Q: A tryptophan sits on a strand in this site on the autoproteolytic subunit of bacterial DNA polymerase V. How does the antibody Fv meet it?

The target is: MGHAQAVPLFASFVRAGFPSPAEDYIEGSLDLNRHLIRHPAATFIVRVEGESMTGAGIFPGDLLVVDRSVEPRDGHVVIAAVGGELTVKRLRGRPGAWRLVAEHPDFPPIVLDGDADDPSAAVWGVVTSAVRRLAGGG

The starting antibody is: VH: QVQLVQSGAEVKKPGASVKVSCKGSGYTFADSFMHWVRQAPGQRLEWIGEIFPESRAARYNQKFKGRVTLTVDISASTAYMELSSLRSEDTAVYYCARIGAETNAMDIWGQGTLVTVSS VL: DVVMTQSPLSLPVTPGEPASISCRSSQSVAEDEDVNFLNWYLQKPGQSPQLLIYGASNRYSGVPDRFSGSGSGTDFTLKISRVEAEDVGVYYCMQNFLYPFTFGQGTKVEIK

Co-folded model of the target and the binder:
Amino acid sequence: MGHAQAVPLFASFVRAGFPSPAEDYIEGSLDLNRHLIRHPAATFIVRVEGESMTGAGIFPGDLLVVDRSVEPRDGHVVIAAVGGELTVKRLRGRPGAWRLVAEHPDFPPIVLDGDADDPSAAVWGVVTSAVRRLAGGG
Amino acid sequence: QVQLVQSGAEVKKPGASVKVSCKGSGYTFADSFMHWVRQAPGQRLEWIGEIFPESRAARYNQKFKGRVTLTVDISASTAYMELSSLRSEDTAVYYCARIGAETNAMDIWGQGTLVTVSS
Amino acid sequence: DVVMTQSPLSLPVTPGEPASISCRSSQSVAEDEDVNFLNWYLQKPGQSPQLLIYGASNRYSGVPDRFSGSGSGTDFTLKISRVEAEDVGVYYCMQNFLYPFTFGQGTKVEIK
């Protein structure tokens, strides 16, 4: 049921600068799809373009796991529909005062109009994870 | 056999409310979006909104903002659409439809519920 | 709102002949060239809509192979290679990319 995709999860994290020779550090196994995707019927993978979120550690080329079943809340990284295009932003505010904030100084915030308690009109989906390939660069 | 069965036709006066039910069977109700769509006589299909039963996250067409509420009863595998402050132009057939995981599309539809608003 | 425009709005056909329906969106309904949020539905007389094509080109389970979808971005086409009597009804394209989700006007296909 997902066991074919599971890989070992170590019981202890390998610290930077300290090799860890312990064979007993296998905690169990982990199927990454099942770990990252709670609602497959509501989840999409989106590739990041542009640099508006680099201050949050999200870079061009990253894959974002986007779950459209999650209710948007203050602090979430979201995919927002702005001017008919999807963009990655941080959702900030409280009911009645929502805005979309880039994590990059060159991008101004976008104030969300109108609905005091519901940012969902502008939010396409909530980003729950980011995945970056590191080894492809040679 | 995935199936959506809706409540029966309704006749309402302007200003009233209507609540249409949609009972799902043959699939895991909590894990699929339920959408609502209407069709006025001779008109195109019009999307009303969606709700994800497990989280209760809902999105609405702004055209209906403030007048429509989507809810679910997971234990009964039933979704509800309530439309308030009815007008004659709300006369339509109202459909529920679920999203298929493989398709990301409304692949199973209810039979439709006619709501007639007349004075 | 994304406006979906279908052409033609009425399509009388002779049984056994091909039919082609165009759908254009007022803005892109694609994330990239291969990911299109465009679906086709058939509403037969007196029935609920039924899914034919999802993701612009994927046939839904049980849909005959005479139906095919193509296109990307803003321009999409549904083709029926040989129309049969059971194919009569109103065909709708629908985008599920940007809120609110929207449908085309419909194309009424009927046997002449």
């Amino acid at each position: 049921m997902g066991h074919a995709q599971a890989v070992p999860l170590f019981a202890s994290f390998v610290r930077a600068g300290f090799p860890s020779p312990a064979e007993d550090y296998i905690e169990g196994s982990l199927d990454l799809n099942r770990h990252l995707i709670r609602h497959p019927a509501a989840t999409f993978i989106v590739r990041v373009e542009g640099e508006s979120m680099t201050g949050a550690g999200i870079f061009p080329g990253d894959l974002l796991v986007v779950d459209r079943s999650v209710e948007p809340r203050d602090g979430h990284v979201v995919i927002a529909a702005v001017g008919g295009e999807l963009t990655v932003k941080r959702l900030r505010g409280r009911p009645g005062a929502w805005r979309l904030v880039a994590e990059h100084p060159d991008f101004p915030p976008i104030v969300l109009d109108g609905d005091a308690d519901d940012p969902s009109a502008a939010v396409w989906g909530v980003v729950t994870s980011a995945v970056r390939r590191l080894a492809g660069g040679g | 056999q995935v199936q959506l069965v809706q409540s029966g036709a309704e006749v309402k006066k302007p200003g009233a409310s209507v609540k249409v039910s949609c009972k799902g069977s043959g699939y895991t109700f909590a894990d699929s979006f339920m959408h609502w769509v209407r069709q006025a006589p001779g008109q195109r299909l019009e999307w009303i909104g969606e709700i994800f039963p497990e989280s209760r996250a809902a999105r609405y067409n702004q055209k209906f903002k403030g007048r429509v509420t989507l809810t679910v009863d997971i234990s009964a595998s039933t979704a509800y659409m309530e439309l308030s402050s009815l007008r004659s132009e709300d006369t339509a057939v109202y459909y529920c439809a679920r999203i298929g995981a493989e398709t990301n599309a409304m692949d199973i539809w209810g039979q439709g519920t006619l709501v007639t608003v007349s004075s | 709102d994304v406006v979906m425009t279908q052409s033609p709005l009425s399509l009388p056909v002779t049984p056994g002949e091909p039919a082609s329906i165009s759908c254009r969106s007022s803005q892109s309904v694609a994330e990239d060239e291969d990911v299109n949020f465009l679906n086709w539905y058939l509403q037969k007389p007196g029935q609920s809509p039924q899914l034919l094509i999802y993701g612009a080109s994927n046939r839904y389970s049980g849909v005959p192979d005479r139906f095919s979808g193509s296109g990307s971005g803003t321009d999409f086409t549904l083709k029926i290679s040989r129309v049969e009597a059971e194919d009569v009804g109103v065909y709708y394209c629908m985008q599920n990319f940007l809120y609110p989700f929207t449908f085309g006007q419909g194309t009424k296909v009927e046997i002449k």

A: Numbering each chain sequentially, that tryptophan is target W124. Light F37 rests against it, while heavy R59 and the backbone of light F97 hydrogen-bond to it. Nearby, heavy F33 and F52 cover target A42 and S69. All structures and binding effects here are computed estimates, untested by experiment.

Q: With the start as the reference, what do heavy F52D and A57L do in CDR-H2?

A: Predicted affinity decreases sharply. Heavy F52 lies against target H39, A42 and S69, while heavy A57 only grazes target S69, V70 and E71. The variant has no reliable pose. Trading a ring for a charge may be costly, but neither mutation is isolated.

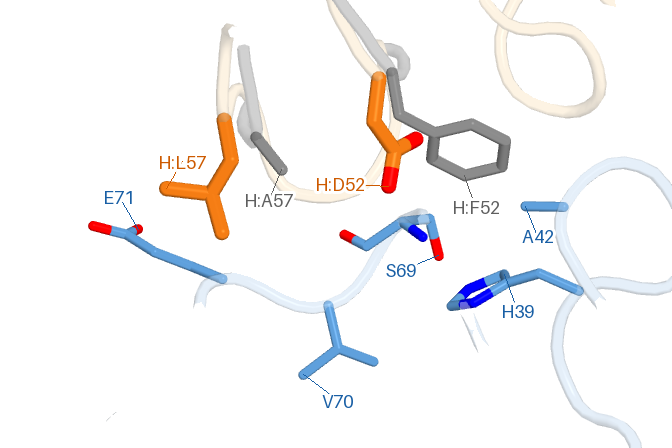
Heavy F52D and A57L are overlaid on the reference pose near target H39, S69 and V70, with old side chains gray, new ones orange and target residues blue. Each close-up shows one of several predicted models, with close polar atoms joined by dashes; the text follows the consensus of the predictions, so the two can differ.

Q: And heavy A57H alone?

A: It is predicted to be advantageous and becomes the reference. Histidine settles against the target loop at S69, V70 and E71, apparently filling space that alanine's methyl group leaves open.

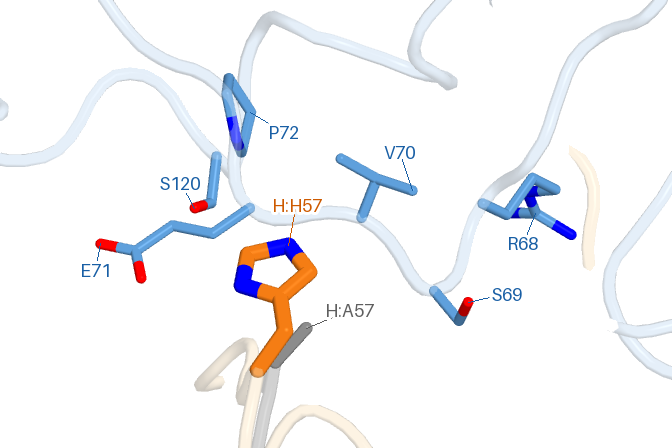
Heavy A57H is shown with target S69, V70 and E71.

Q: What about heavy D31S in CDR-H1?

A: The mutation is predicted to be severely damaging. Heavy D31 merely brushes target A41, so the contacts do not explain why this variant cannot be placed reliably.

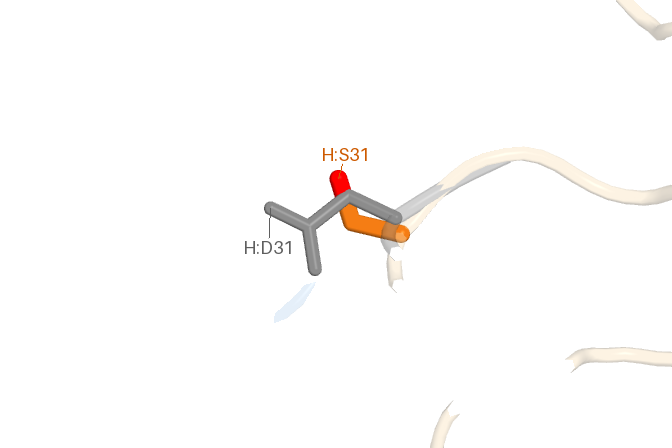
Heavy D31S is overlaid on the reference pose, with no target residue close enough to draw.

Q: How does heavy R59L fare with light F37P in CDR-L1?

A: Predicted affinity decreases greatly, and the pose is uncertain. Leucine cannot reproduce arginine's hydrogen bonds to the backbone of target R68, V123 and W124. Proline removes the aromatic ring lying on target F44 and W124. Either loss could matter.

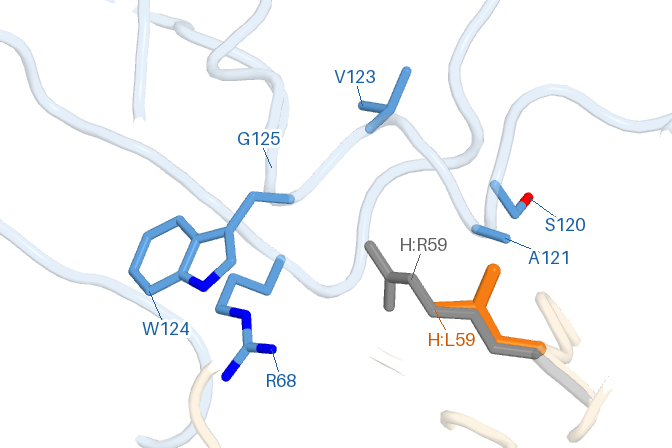
Heavy R59L is overlaid on the reference pose beside target R68, V123 and W124.

Q: What happens with heavy F33Q and H57S?

A: Together they are predicted to be very damaging. In the reference, heavy F33 covers target A42, R68 and S69, and heavy H57 lines the adjoining loop. Replacing both rings with polar, nonaromatic groups probably sacrifices packing, though there is no trustworthy pose to show it.

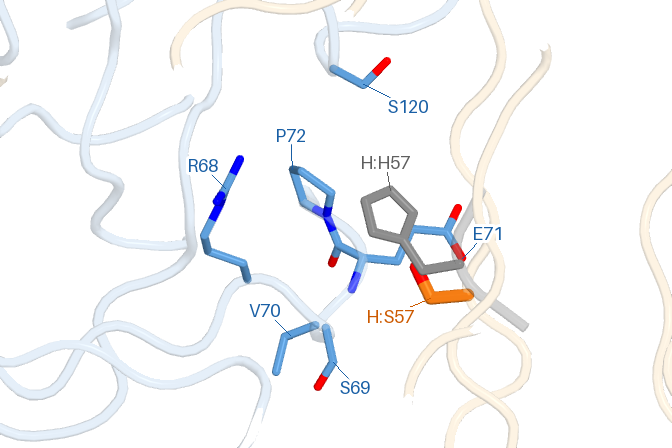
Heavy H57S is shown near target S69, V70 and E71.

Q: And heavy R59E by itself?

A: This is predicted to be highly damaging, with no dependable pose. Glutamate's shorter, negative side chain cannot donate hydrogen bonds to the target's backbone carbonyls, which is probably arginine's job here. Leucine at this position shares that inability.

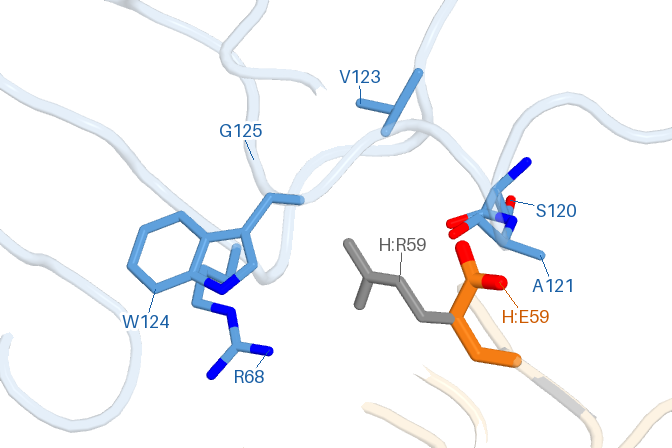
Heavy R59E is overlaid on the reference pose near target R68, V123 and W124.

Q: What about heavy F52Q with heavy N104F in CDR-H3?

A: Predicted affinity decreases steeply. The pair removes the ring beside target H39, A42 and S69, and adds one where asparagine meets target F44. The variant's placement is unresolved, and the two effects cannot be separated.

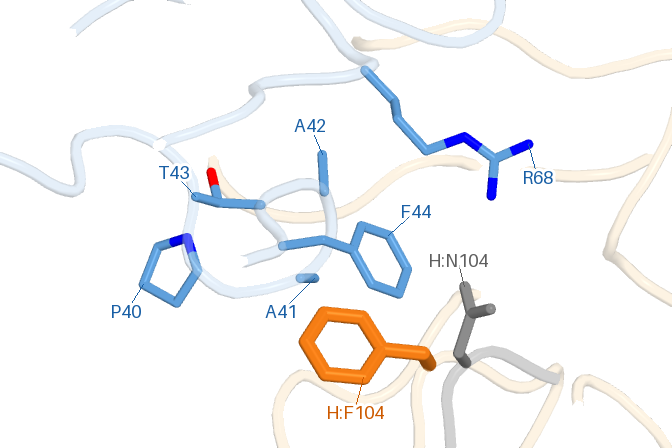
Heavy N104F is shown with target P40, A41, T43 and F44.

Q: What does heavy N104Y do alone?

A: It is predicted to be tolerated, with no clear gain, so the reference keeps asparagine. Tyrosine retains the contact with target F44, adds one with A41, and hydrogen-bonds to the backbone of P40 and T43. Extra contacts need not raise predicted affinity.

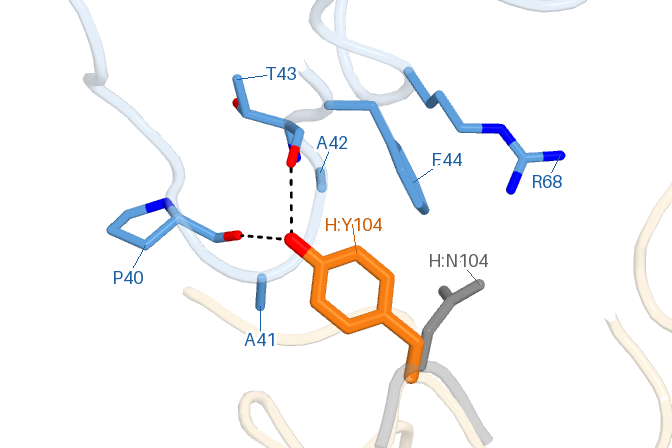
Heavy N104Y is shown beside target P40, A41, T43 and F44.

Q: How about heavy S55T with light E31L?

A: Predicted affinity increases, and both mutations enter the reference. Threonine keeps serine's hydrogen bond to the backbone of target S69 and, with an extra methyl group, also presses against that residue. Light E31 only skims target L86, whereas leucine makes a hydrophobic contact with target V46. Light F97 also gains packing against target W124. The benefit may come from either mutation or both.

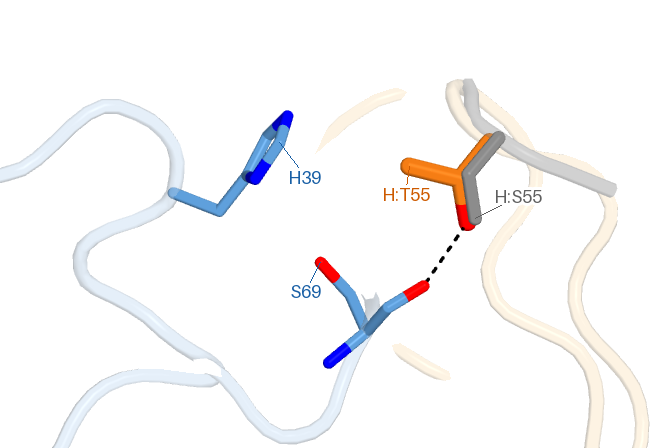
Heavy S55T is shown with target H39 and S69.

Q: What follows from heavy D31M and H57T?

A: The combination is predicted to be damaging. Methionine reaches target H39, where aspartate only brushes A41. Threonine hydrogen-bonds to the backbone of target S69 and E71 but gives up histidine's packing against V70. Heavy R59 also loses its bond to target W124. These losses may outweigh the gains.

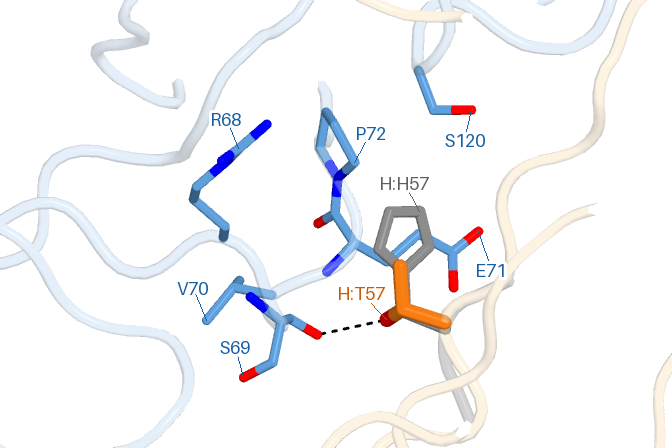
Heavy H57T is shown against target S69, V70 and E71.

Q: And heavy F33Q together with F52Q?

A: Predicted affinity decreases. Heavy Q33 scarcely reaches target A42 and S69, and heavy Q52 keeps only the S69 contact. Heavy T55 and H57 stop packing against target S69, and heavy R59 loses its bond to target W124. The light chain gains contacts with target R68 and W124, apparently too little to compensate. The two rings may help seat their neighbors.

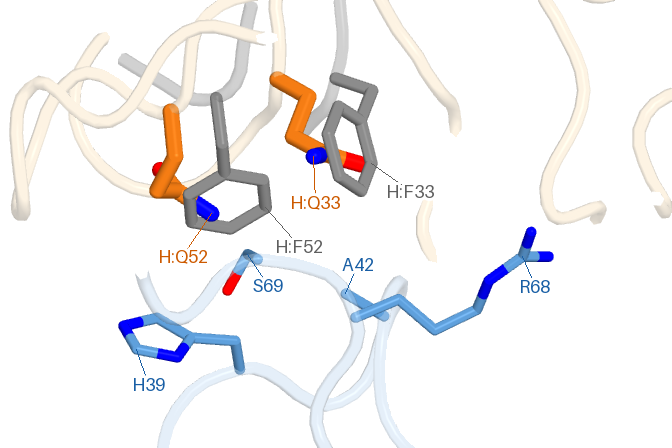
Heavy F52Q and F33Q are shown with target H39, A42, R68 and S69.

Q: What about heavy E54Q with light F97M in CDR-L3?

A: This variant is predicted to be damaging. Glutamine preserves the hydrogen bond to target H39 but removes a charge. Methionine still touches target L86, yet both the packing and the backbone hydrogen bond with target W124 disappear. That loss is a plausible cause, although the charge could matter too.

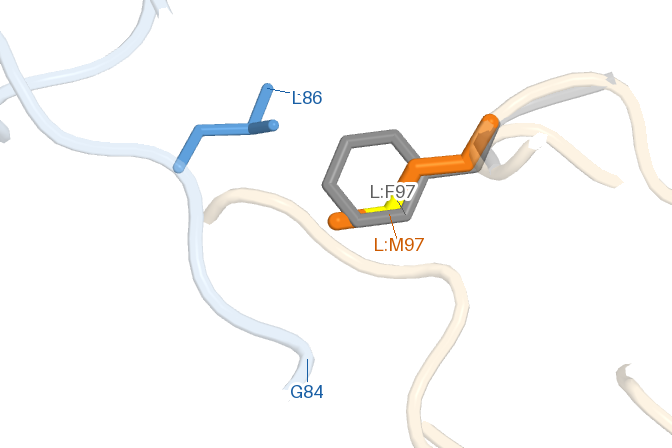
Light F97M is shown near target G84 and L86, with the reference antibody overlaid on the variant's pose.

Q: How does light F97L compare with the reference?

A: Predicted affinity is essentially unchanged, and phenylalanine stays. Leucine maintains the contacts with target L86 and W124, including the hydrogen bond from its own backbone, so a ring seems unnecessary here. Elsewhere, heavy R59 comes close to the like-charged target R68.

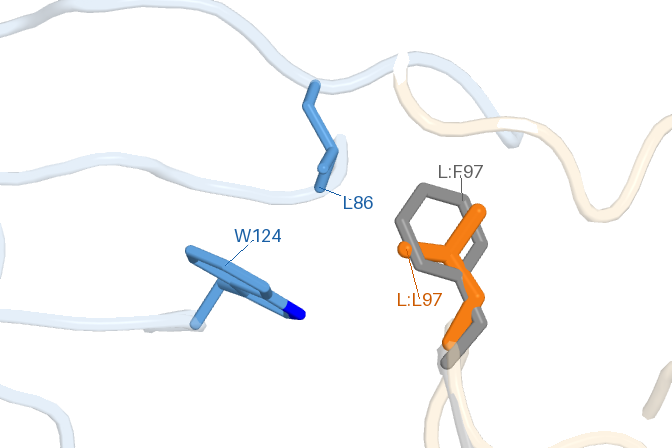
Light F97L is shown with target L86 and W124.

Q: What do heavy S32L and H57F do?

A: They are predicted to be advantageous, and this variant becomes the reference. Phenylalanine keeps histidine's contacts with target S69, V70 and E71 and extends to P72 and S120. Heavy L32 just grazes target A41, where serine has no steady contact, and heavy A101 loses its packing there. The broader reach of the ring is a likely explanation, but no variant isolates that change.

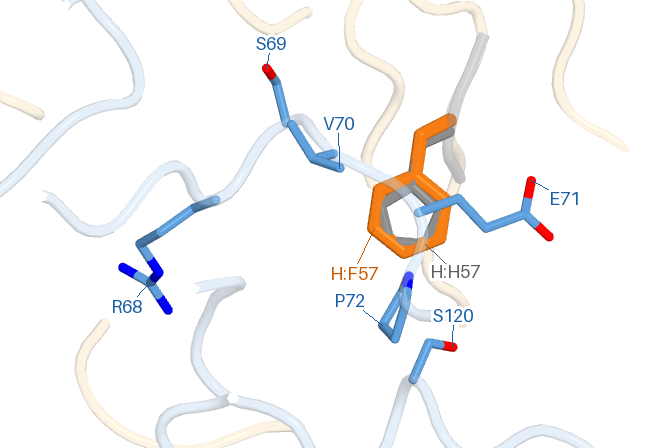
Heavy H57F is shown with target S69, V70, E71, P72 and S120.

Q: And heavy F57N?

A: Predicted affinity decreases. Asparagine hydrogen-bonds to the backbone of target S69 and V70 but no longer reaches P72 or S120, and heavy R59 loses its bond to target W124. Polar bonds appear to be a poor substitute for a ring's coverage of this loop.

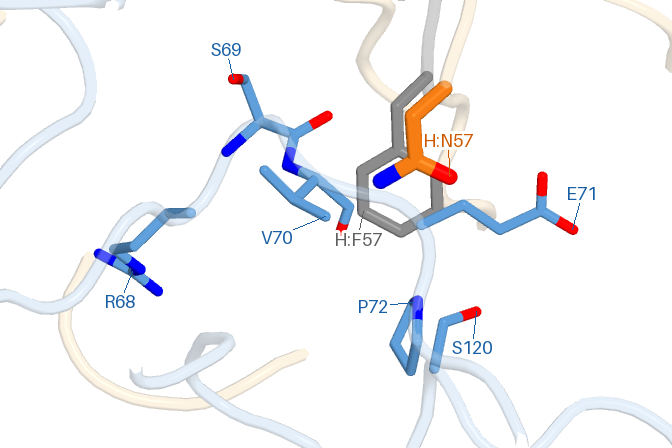
Heavy F57N is shown beside target S69, V70, E71, P72 and S120.

Q: What happens when light N36L accompanies light F97L?

A: The pair is predicted to be tolerated, leaving the reference as it is. Light position 36 has no lasting target contact with either side chain. Light L97 keeps its interactions with target W124 but lets go of L86, while light L31 picks up a contact with target W124.

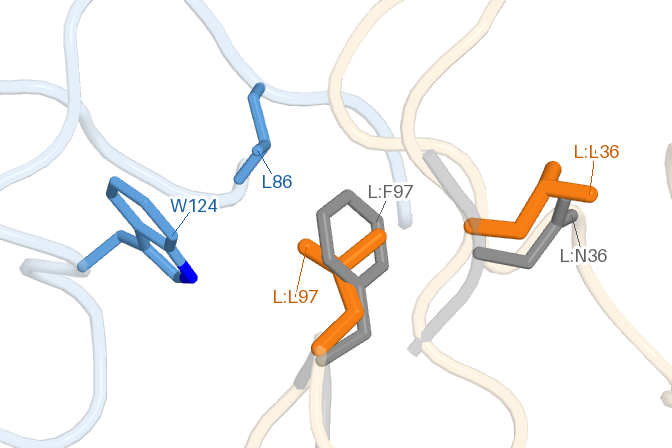
Light F97L and N36L are shown with target L86 and W124.

Q: And heavy L32K with F33Y?

A: These mutations are predicted to be damaging. Lysine loses leucine's faint contact with target A41. Tyrosine still covers target A42 and S69 and hydrogen-bonds to the backbone of R68 and S69, but no longer packs against R68. Heavy R59 gains a bond to target S120 and heavy A101 regains target A41, while heavy E54 loses its bond to target H39. Neither mutation can be singled out.

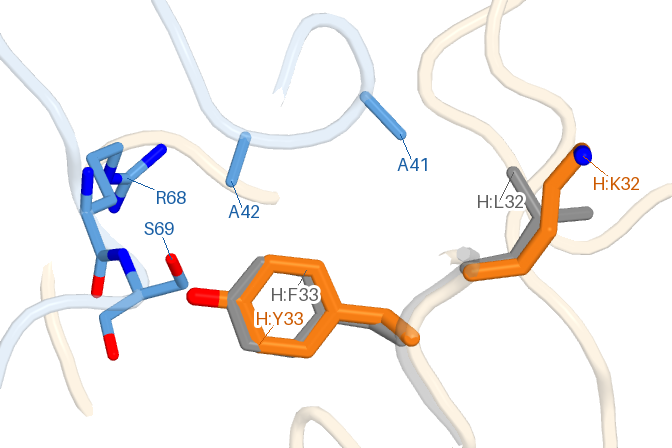
Heavy F33Y and L32K are shown with target A41, A42, R68 and S69.

Q: Which variant ranks highest overall?

A: It is the one carrying heavy S32L, S55T and A57F and light E31L relative to the start. Its predicted affinity is far higher than the start's, and its interface is modeled with confidence.

Its sequence is: VH: QVQLVQSGAEVKKPGASVKVSCKGSGYTFADLFMHWVRQAPGQRLEWIGEIFPETRFARYNQKFKGRVTLTVDISASTAYMELSSLRSEDTAVYYCARIGAETNAMDIWGQGTLVTVSS VL: DVVMTQSPLSLPVTPGEPASISCRSSQSVALDEDVNFLNWYLQKPGQSPQLLIYGASNRYSGVPDRFSGSGSGTDFTLKISRVEAEDVGVYYCMQNFLYPFTFGQGTKVEIK

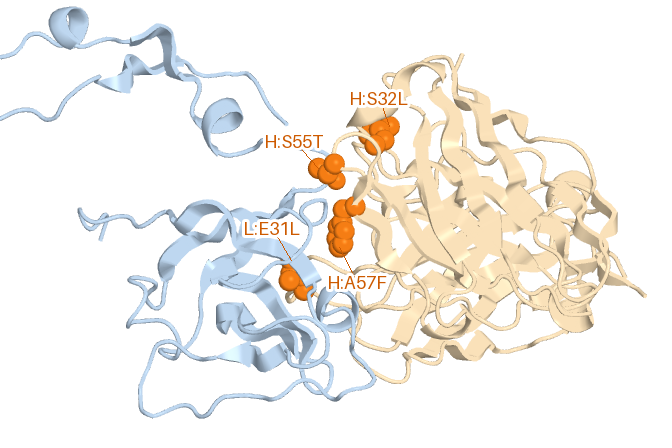
The whole complex is shown with the target pale blue, the antibody pale orange and the side chains that differ from the start as orange spheres.

Q: What does this target want from a binder?

A: The predictions favor aromatic rings along the target's loops: phenylalanines at heavy 33 and 52 over target A42 and S69, and another at heavy 57 reaching target P72 and S120. They favor arginine at heavy 59 to hydrogen-bond with the target backbone. Heavy E54 and T55 and light Y99 supply further bonds, to target H39, S69 and R68 respectively. Around target W124, the models favor hydrophobic side chains, with phenylalanine at light 37 and phenylalanine or leucine at light 97.

The changes to avoid are a negative charge at heavy 59, serine in place of heavy D31, and smaller polar groups in place of the heavy-chain rings, although the evidence at heavy 33 and 52 comes only from paired mutations. Added hydrogen bonds do not raise predicted affinity in the variants that give up packing along the target's loop from R68 to P72.